# Designing a nanobody against a cupin from Serpentinimonas maccroryi

The target is a predicted enzyme of the cupin superfamily, possibly a single domain of it: MSEHDLFRFGPLPSGEPELSRPRRDRRIAGLPLRQTWDLLDAPLQGARTFSTGLWRCEVGEWAIAFGPTEREVFTVLEGRCRIRRDDGSHVEAGPGQTIHIPPGFTGSFQVLEAVLKVYVIVE

The starting binder is a nanobody of 115 residues: EVQLVESGGGLVQTGDSLRLSCAASGSLEDDAKMAWFRQAPGKQRELVARVKASGRTLYADFAKVRFTISRDTAKQTVYLQMSSLRPEDTAVYYCAVSDSSIRYWGQGTQVTVSS

In silico complex, binder last:
Amino acid sequence: MSEHDLFRFGPLPSGEPELSRPRRDRRIAGLPLRQTWDLLDAPLQGARTFSTGLWRCEVGEWAIAFGPTEREVFTVLEGRCRIRRDDGSHVEAGPGQTIHIPPGFTGSFQVLEAVLKVYVIVE
Amino acid sequence: EVQLVESGGGLVQTGDSLRLSCAASGSLEDDAKMAWFRQAPGKQRELVARVKASGRTLYADFAKVRFTISRDTAKQTVYLQMSSLRPEDTAVYYCAVSDSSIRYWGQGTQVTVSS
């Protein structure tokens, strides 16, 4: 699949995902399995990249720290999650709702009900 | 913390091949990505190739035919096999590791391709 192609994907993932779990030193709750289907991954000008795909995650929570040029927009398709700030406040999303995580963000990703999301990341 | 050590650069002639290596020390996440970037004098640093822990690769257009990225997960080492080198490939080549939104850089290794 070429970055120059027009294509459609979702809402359900297909094929083999990449599997991961949060680093031990970043885990706050649970031991959630994360499944990533990177459907498009493309270089941008300079040292930047663009990616989009589907992602599933079990209930859990881990610390996140976004790089100075890293940005994510994601829409929840199933489940429920919160992006928590360092001050304890949060933004929550369920199905159909979209979250933007800005460059330099620090806090946590909390999965309340197992999530399926579509994401776009520039970094 | 992660430290990266590149090796394999040098002076070669047009048409030669060269293999770059980069070893990472320290703990990497299971989903860590390893990559090569390059920067020619007066130009912006650009991606050459990236490989995910799954083995899936991404190449810049100029690299798709002539360069091959690979990794040895057990050794935490990424390689760049460069073939049919041209003077325009002259640059400092940097190893990078991306780990949960953190990116680590090596100090770079010079590749110079003479006519």

The site is built largely of strands and loops. It includes the target's stretch from E18 to R23, the helix residue R26, a segment from D38 to A47, a strand from W62 to F66, and E70 and E123. Numbering runs sequentially along each chain and follows no antibody scheme.

All structures and binding outcomes here come from computation, and none from experiment. Each variant is compared with the baseline, the best design so far, which stays in place unless a variant improves on it.

1. What happens if we change S to G at position 100, in CDR3? The change is predicted to be harmless. The serine hydrogen-bonds to the target's R26, which glycine only grazes. Elsewhere, binder L47 gains contact with target P43, and binder R56 loses its bond to the backbone of target D38. The serine's hydrogen bond seems dispensable.

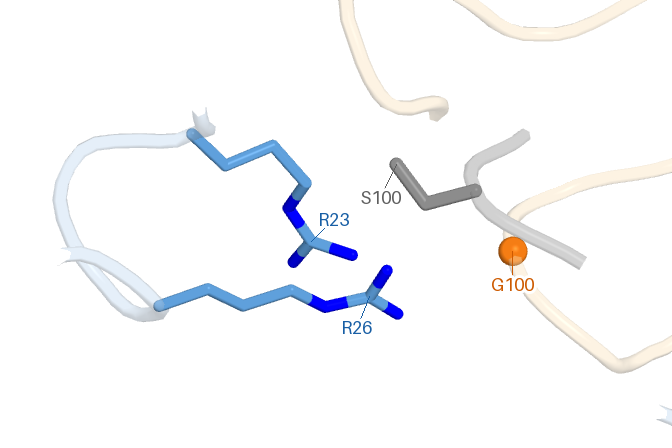
S to G at position 100 is shown with target R23 and R26; in close-ups the old side chain is gray, the new one orange and the target blue. Dashes in these pictures mark polar contacts in a single prediction; the text goes by what most predictions agree on, which may be fewer bonds.

2. What about E to T at position 29, R to Y at 56 and S to L at 101 together? This variant is a poorer predicted binder. In the baseline, these CDR1, CDR2 and CDR3 residues touch the target's R23, the backbone of D38, and F66, respectively. The variant cannot be placed reliably on the target, so no single change can be blamed.

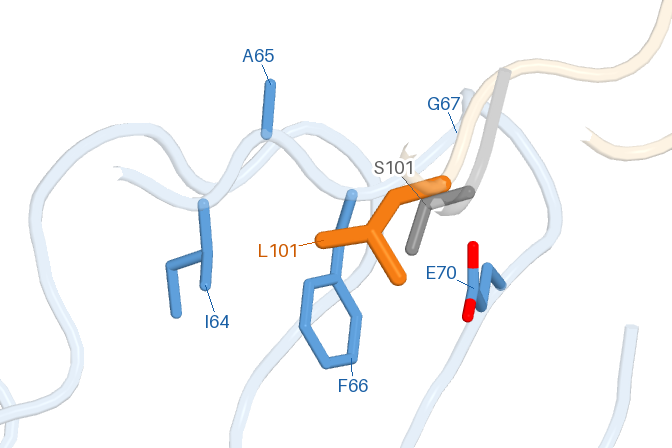
S to L at position 101, with target I64, A65, F66, G67 and E70.

3. Does E to D at position 29 matter on its own? Predicted binding stays about the same. The shorter acid still rests against the target's R23 and adds a hydrogen bond to its backbone. Either acid appears to suit this arginine-rich region.

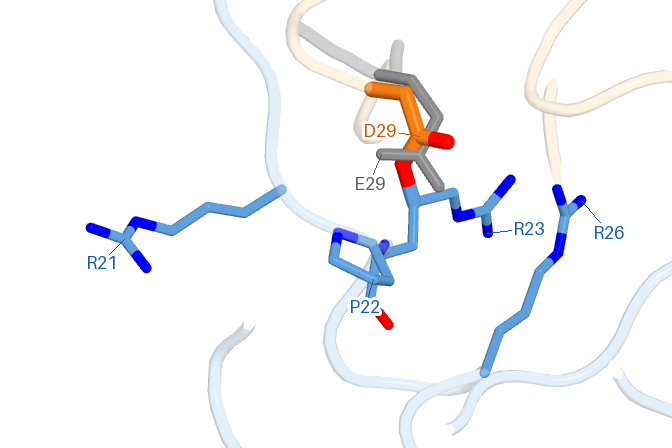
E to D at position 29, with target R21, P22, R23 and R26.

4. How does the binder respond to K to I at position 33, K to R at 52 and L to V at 58? It is expected to be a weaker binder, and has no trustworthy pose. Originally, K33 in CDR1 pairs with target E123. In CDR2, K52 pairs with target D38 and D41, while L58 lies against D41, A42 and P43. Removing a charge or shortening the leucine could each cost something, but their effects cannot be separated.

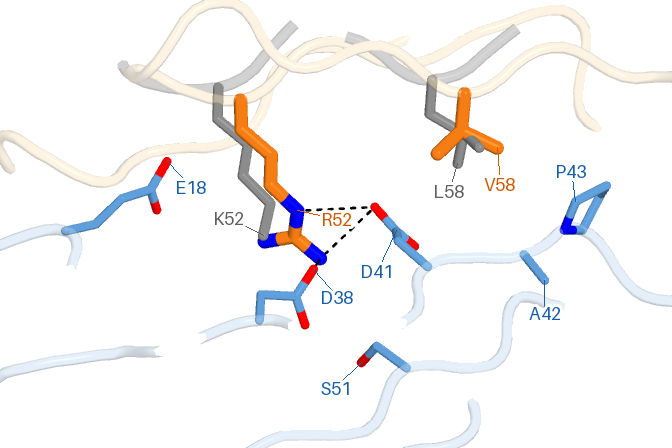
K to R at position 52 and L to V at 58, with target E18, D38, D41, A42, P43 and S51.

5. What does I to Y at position 102 do in CDR3? It makes little predicted difference. Isoleucine only brushes the target's R26, whereas tyrosine packs against A65, and binder E29 now reaches R26. However, binder D99 loses its salt bridge to target R23, and binder S101 leaves target F66. The gains and losses may cancel.

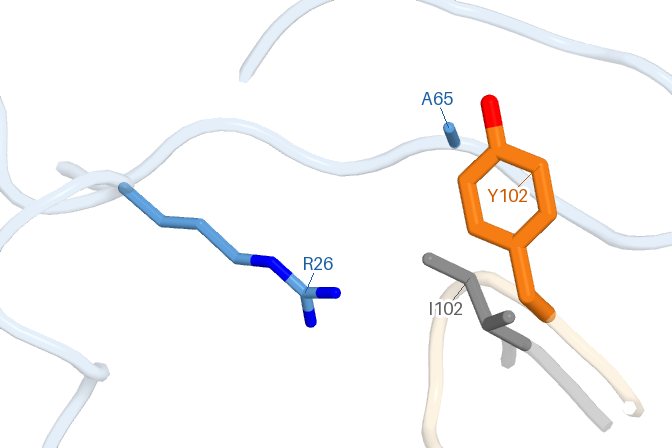
I to Y at position 102, with target R26 and A65.

6. What if we combine E to L at position 29, R to W at 56 and L to I at 58? The combination is predicted to be harmful. These positions normally meet the target's R23, D38 and D41 to P43, but now no dependable complex emerges. Putting hydrophobic groups in place of charges beside such polar partners is a plausible cause, though the branching at 58 could matter too.

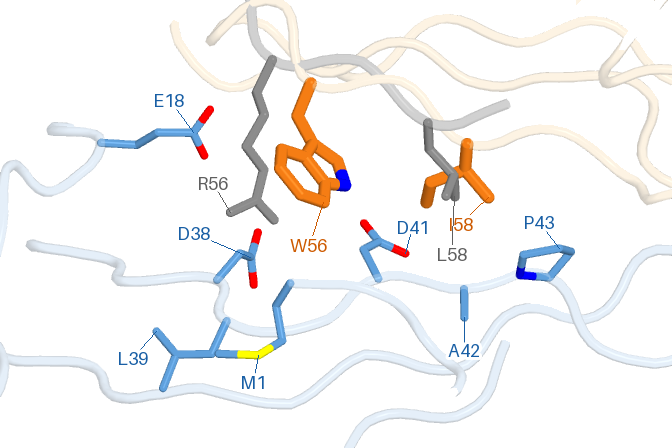
L to I at position 58 and R to W at 56, with target M1, E18, D38, L39, D41, A42 and P43.

7. How does S to K at position 98, in CDR3, fare? It gives a better predicted binder and becomes the baseline. Serine has no lasting contact with the target. Lysine forms salt bridges with the target's E70 and E123 and lies along E123, while binder S101 gains contact with target A65. A long, positive side chain apparently reaches acids that serine cannot.

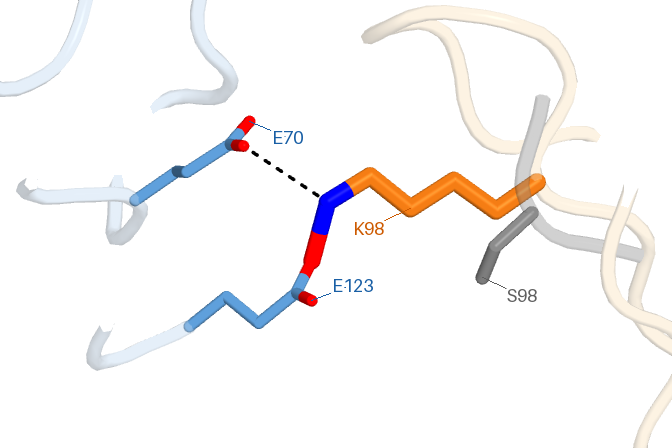
S to K at position 98, with target E70 and E123.

8. And K to L at position 52? We expect a weaker binder. Lysine bridges to the target's D38 and D41, and with leucine the model finds no convincing pose. Since this is the only change, it suggests that these acids need a positive partner, which leucine's hydrocarbon cannot supply.

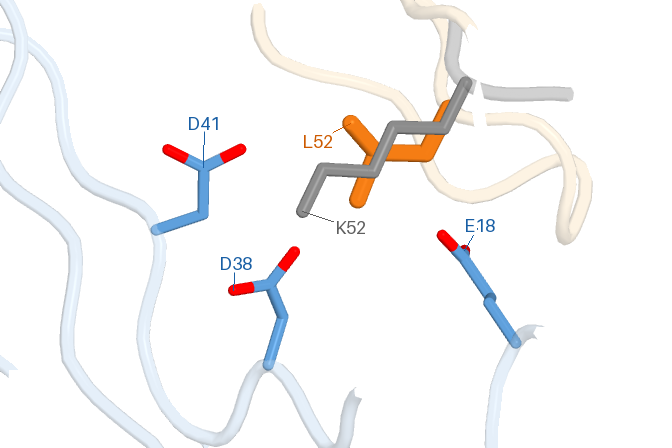
K to L at position 52, with target E18, D38 and D41.

9. What comes of D to S at position 30, in CDR1? The variant is neither a better nor a poorer predicted binder. Aspartate skims the target's R21, and serine skims L19, S20 and R21. Neither holds on firmly, so there is probably little to gain or lose.

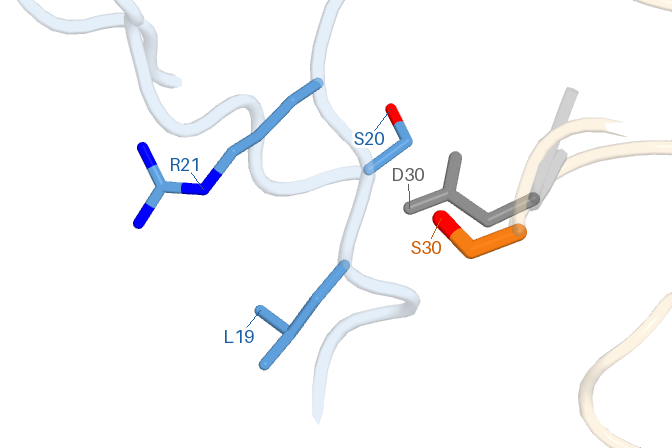
D to S at position 30, with target L19, S20 and R21.

10. What about I to F at position 102? This is a far better predicted binder, and the new baseline. Where isoleucine hardly reaches the target's R26, the ring packs against R26, A63, I64 and A65. Binder S27, E29 and K33 gain contacts with target R23, P22 and D38, respectively. Binder D61 moves clear of the like-charged target E3, although binder D31 loses its salt bridge to target R34 and binder K98 lies less closely on E123. The flat, nonpolar ring seems to fill this patch well. Tyrosine's hydroxyl may fit less easily, but tyrosine was tried before K98 was present.

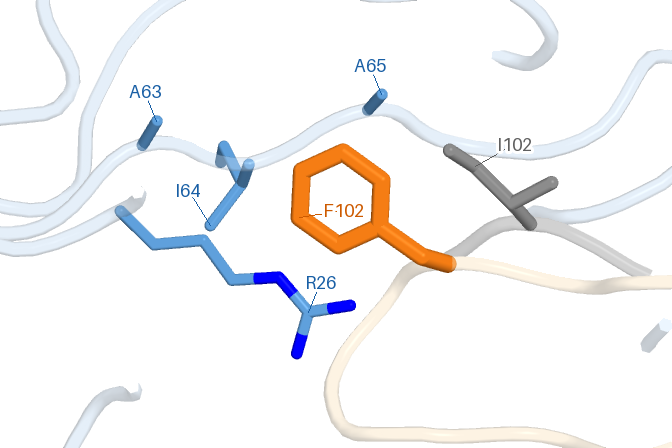
I to F at position 102, with target R26, A63, I64 and A65.

11. On this baseline, what does D to S at position 30 do? It is predicted to be harmless, with no clear gain. Aspartate only grazes the target's L19 and S20, while serine hydrogen-bonds to the backbone of L19. A new hydrogen bond need not help, perhaps because it replaces one with water.

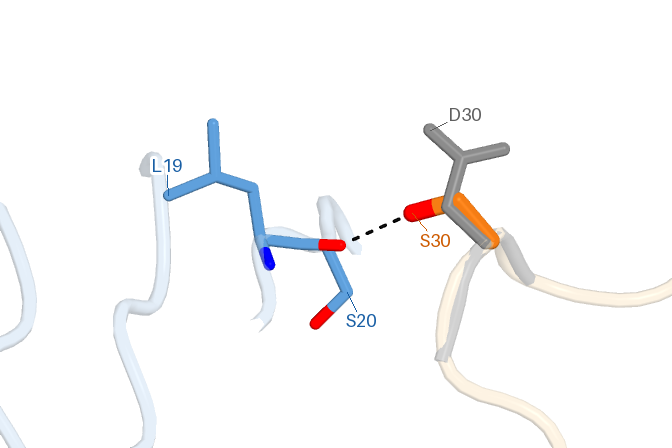
D to S at position 30, with target L19 and S20.

12. What if D to S at position 30 comes with K to S at 98 and R to K at 103? The result is a much poorer predicted binder. S30 still bonds to target L19, but S98 gives up the salt bridges to target E70 and E123. In CDR3, R103 pairs with target E123, whereas K103 sits near the target's positive R26. Binder S27, K33 and S101 also lose contacts. Because S30 alone is neutral, the damage probably comes from 98, 103 or both.

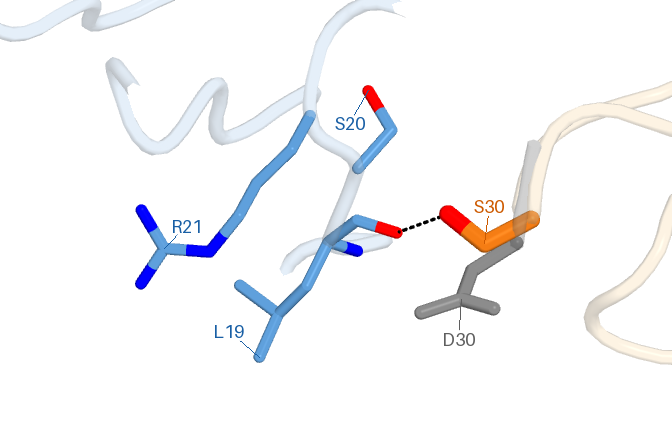
D to S at position 30, with target L19, S20 and R21.

13. What is the effect of S to R at position 27, in CDR1? The change is predicted to be harmful. Both residues lie against the target's R23 and make a backbone hydrogen bond to it, so the contacts do not explain the loss. Extra positive charge beside that arginine is one possibility.

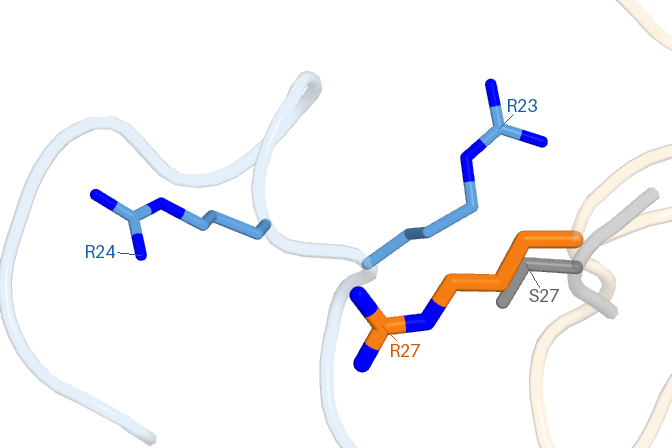
S to R at position 27, with target R23 and R24.

14. How about D to T at position 30? Expected binding is essentially unchanged. Like serine, threonine replaces aspartate's glancing contact with a hydrogen bond to the backbone of target L19. This position seems to accept several small polar residues.

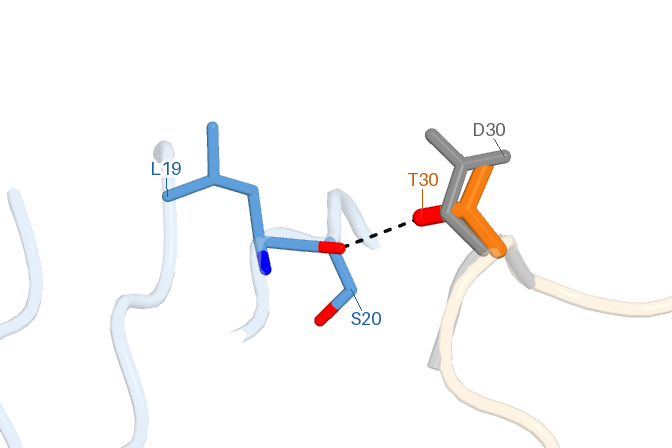
D to T at position 30, with target L19 and S20.

15. What follows from D to S at position 30, K to R at 52 and S to T at 101? This variant is expected to be a stronger binder, and all three changes enter the baseline. S30 bonds to the backbone of target L19. Lysine at 52 touches target D38 and D41 but now bridges only to D38, whereas arginine's broad charged group bridges to E18, D38 and D41. T101 keeps serine's packing on target I64 and F66 and its bond to the A65 backbone, and adds packing on A65. Against this, binder K33 loses its bridge to target D38, and binder D31 approaches the like-charged target E18. S30 alone is neutral, so R52 or T101 probably contributes, but neither is isolated.

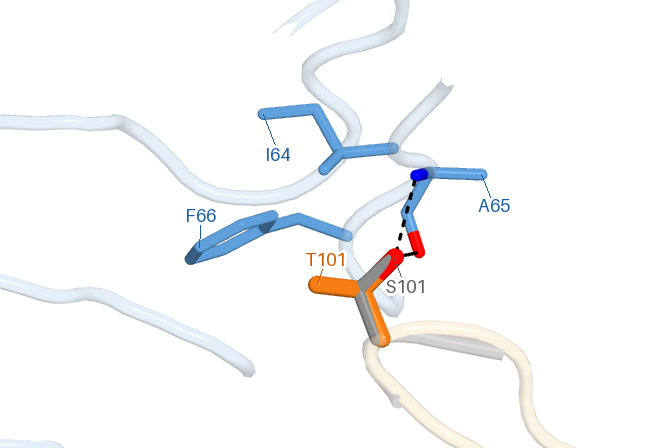
S to T at position 101, with target I64, A65 and F66.

16. Where do S to I at position 30, L to Y at 58 and K to Y at 98 lead? They give a far weaker expected binder, with no credible pose. The old residues bond to target L19, cover D41 to P43, and pair with E70 and E123, respectively. Losing the charge at 98 fits the earlier variants, although the added bulk at 30 or 58 may share the blame.

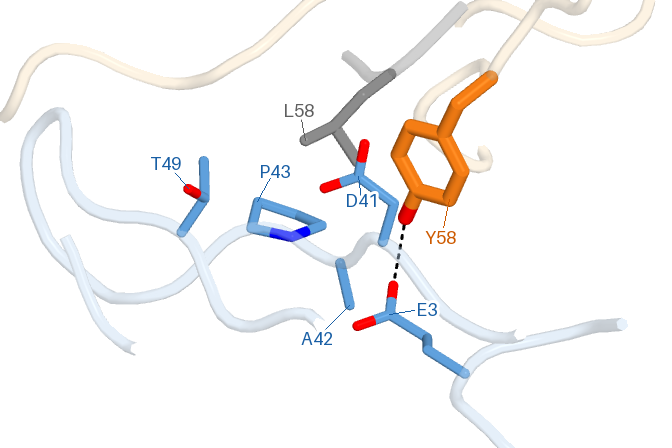
L to Y at position 58, with target E3, D41, A42, P43 and T49.

17. What happens with F to V at position 102? It is predicted to be very harmful. The ring's packing on the target's R26 and A63 to A65 shrinks to a faint touch on R26. Binder S27 and E29 lose packing on target R23 and P22, and new contacts from binder K33 to target E123 and binder R50 to target T49 do not compensate. Like isoleucine, valine seems unable to span the patch.

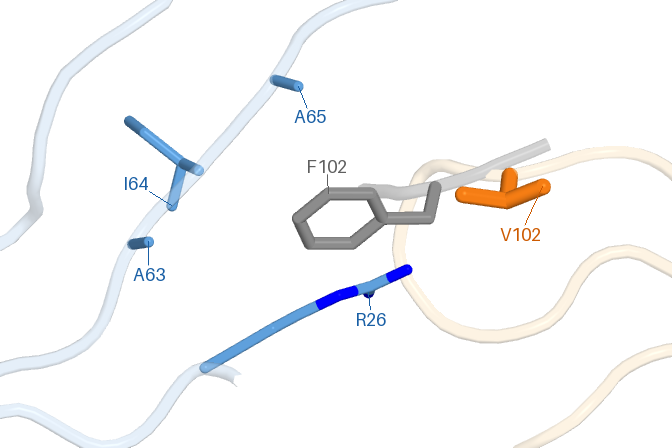
F to V at position 102, with target R26, A63, I64 and A65.

The best design carries S30, R52, K98, T101 and F102. It is a far better predicted binder than the start, with a confidently modelled interface: EVQLVESGGGLVQTGDSLRLSCAASGSLESDAKMAWFRQAPGKQRELVARVRASGRTLYADFAKVRFTISRDTAKQTVYLQMSSLRPEDTAVYYCAVKDSTFRYWGQGTQVTVSS

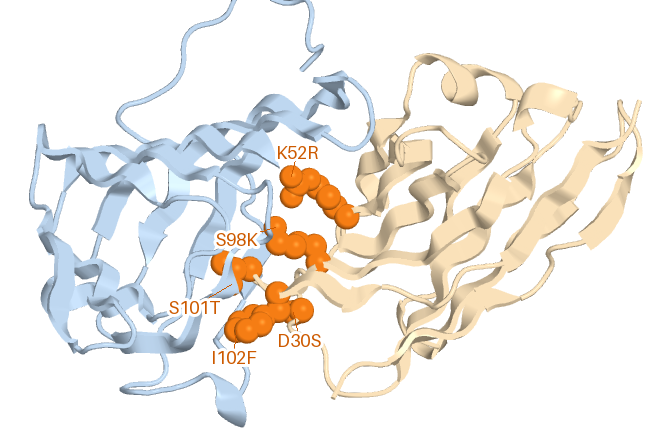
The whole final complex, with the target pale blue, the binder pale orange and side chains that differ from the start as orange spheres.

So what does this target want? The predictions favor phenylalanine at binder position 102, against the target's R26 and A63 to A65, with threonine or serine at 101 bonding to that strand. They favor positive side chains facing the target's acids: lysine at 98 for E70 and E123, and arginine or lysine at 52 for D38 and D41. Binder R50 and R103 also pair with these acids, binder E29 and D99 meet the target's R23 and R26, and binder L58 covers D41 to P43, though their individual worth is not established. Position 30 tolerates small polar residues, and 100 tolerates glycine. The predictions argue against short, branched side chains at 102, losing the positive charge at 52 or 98, and arginine at 27.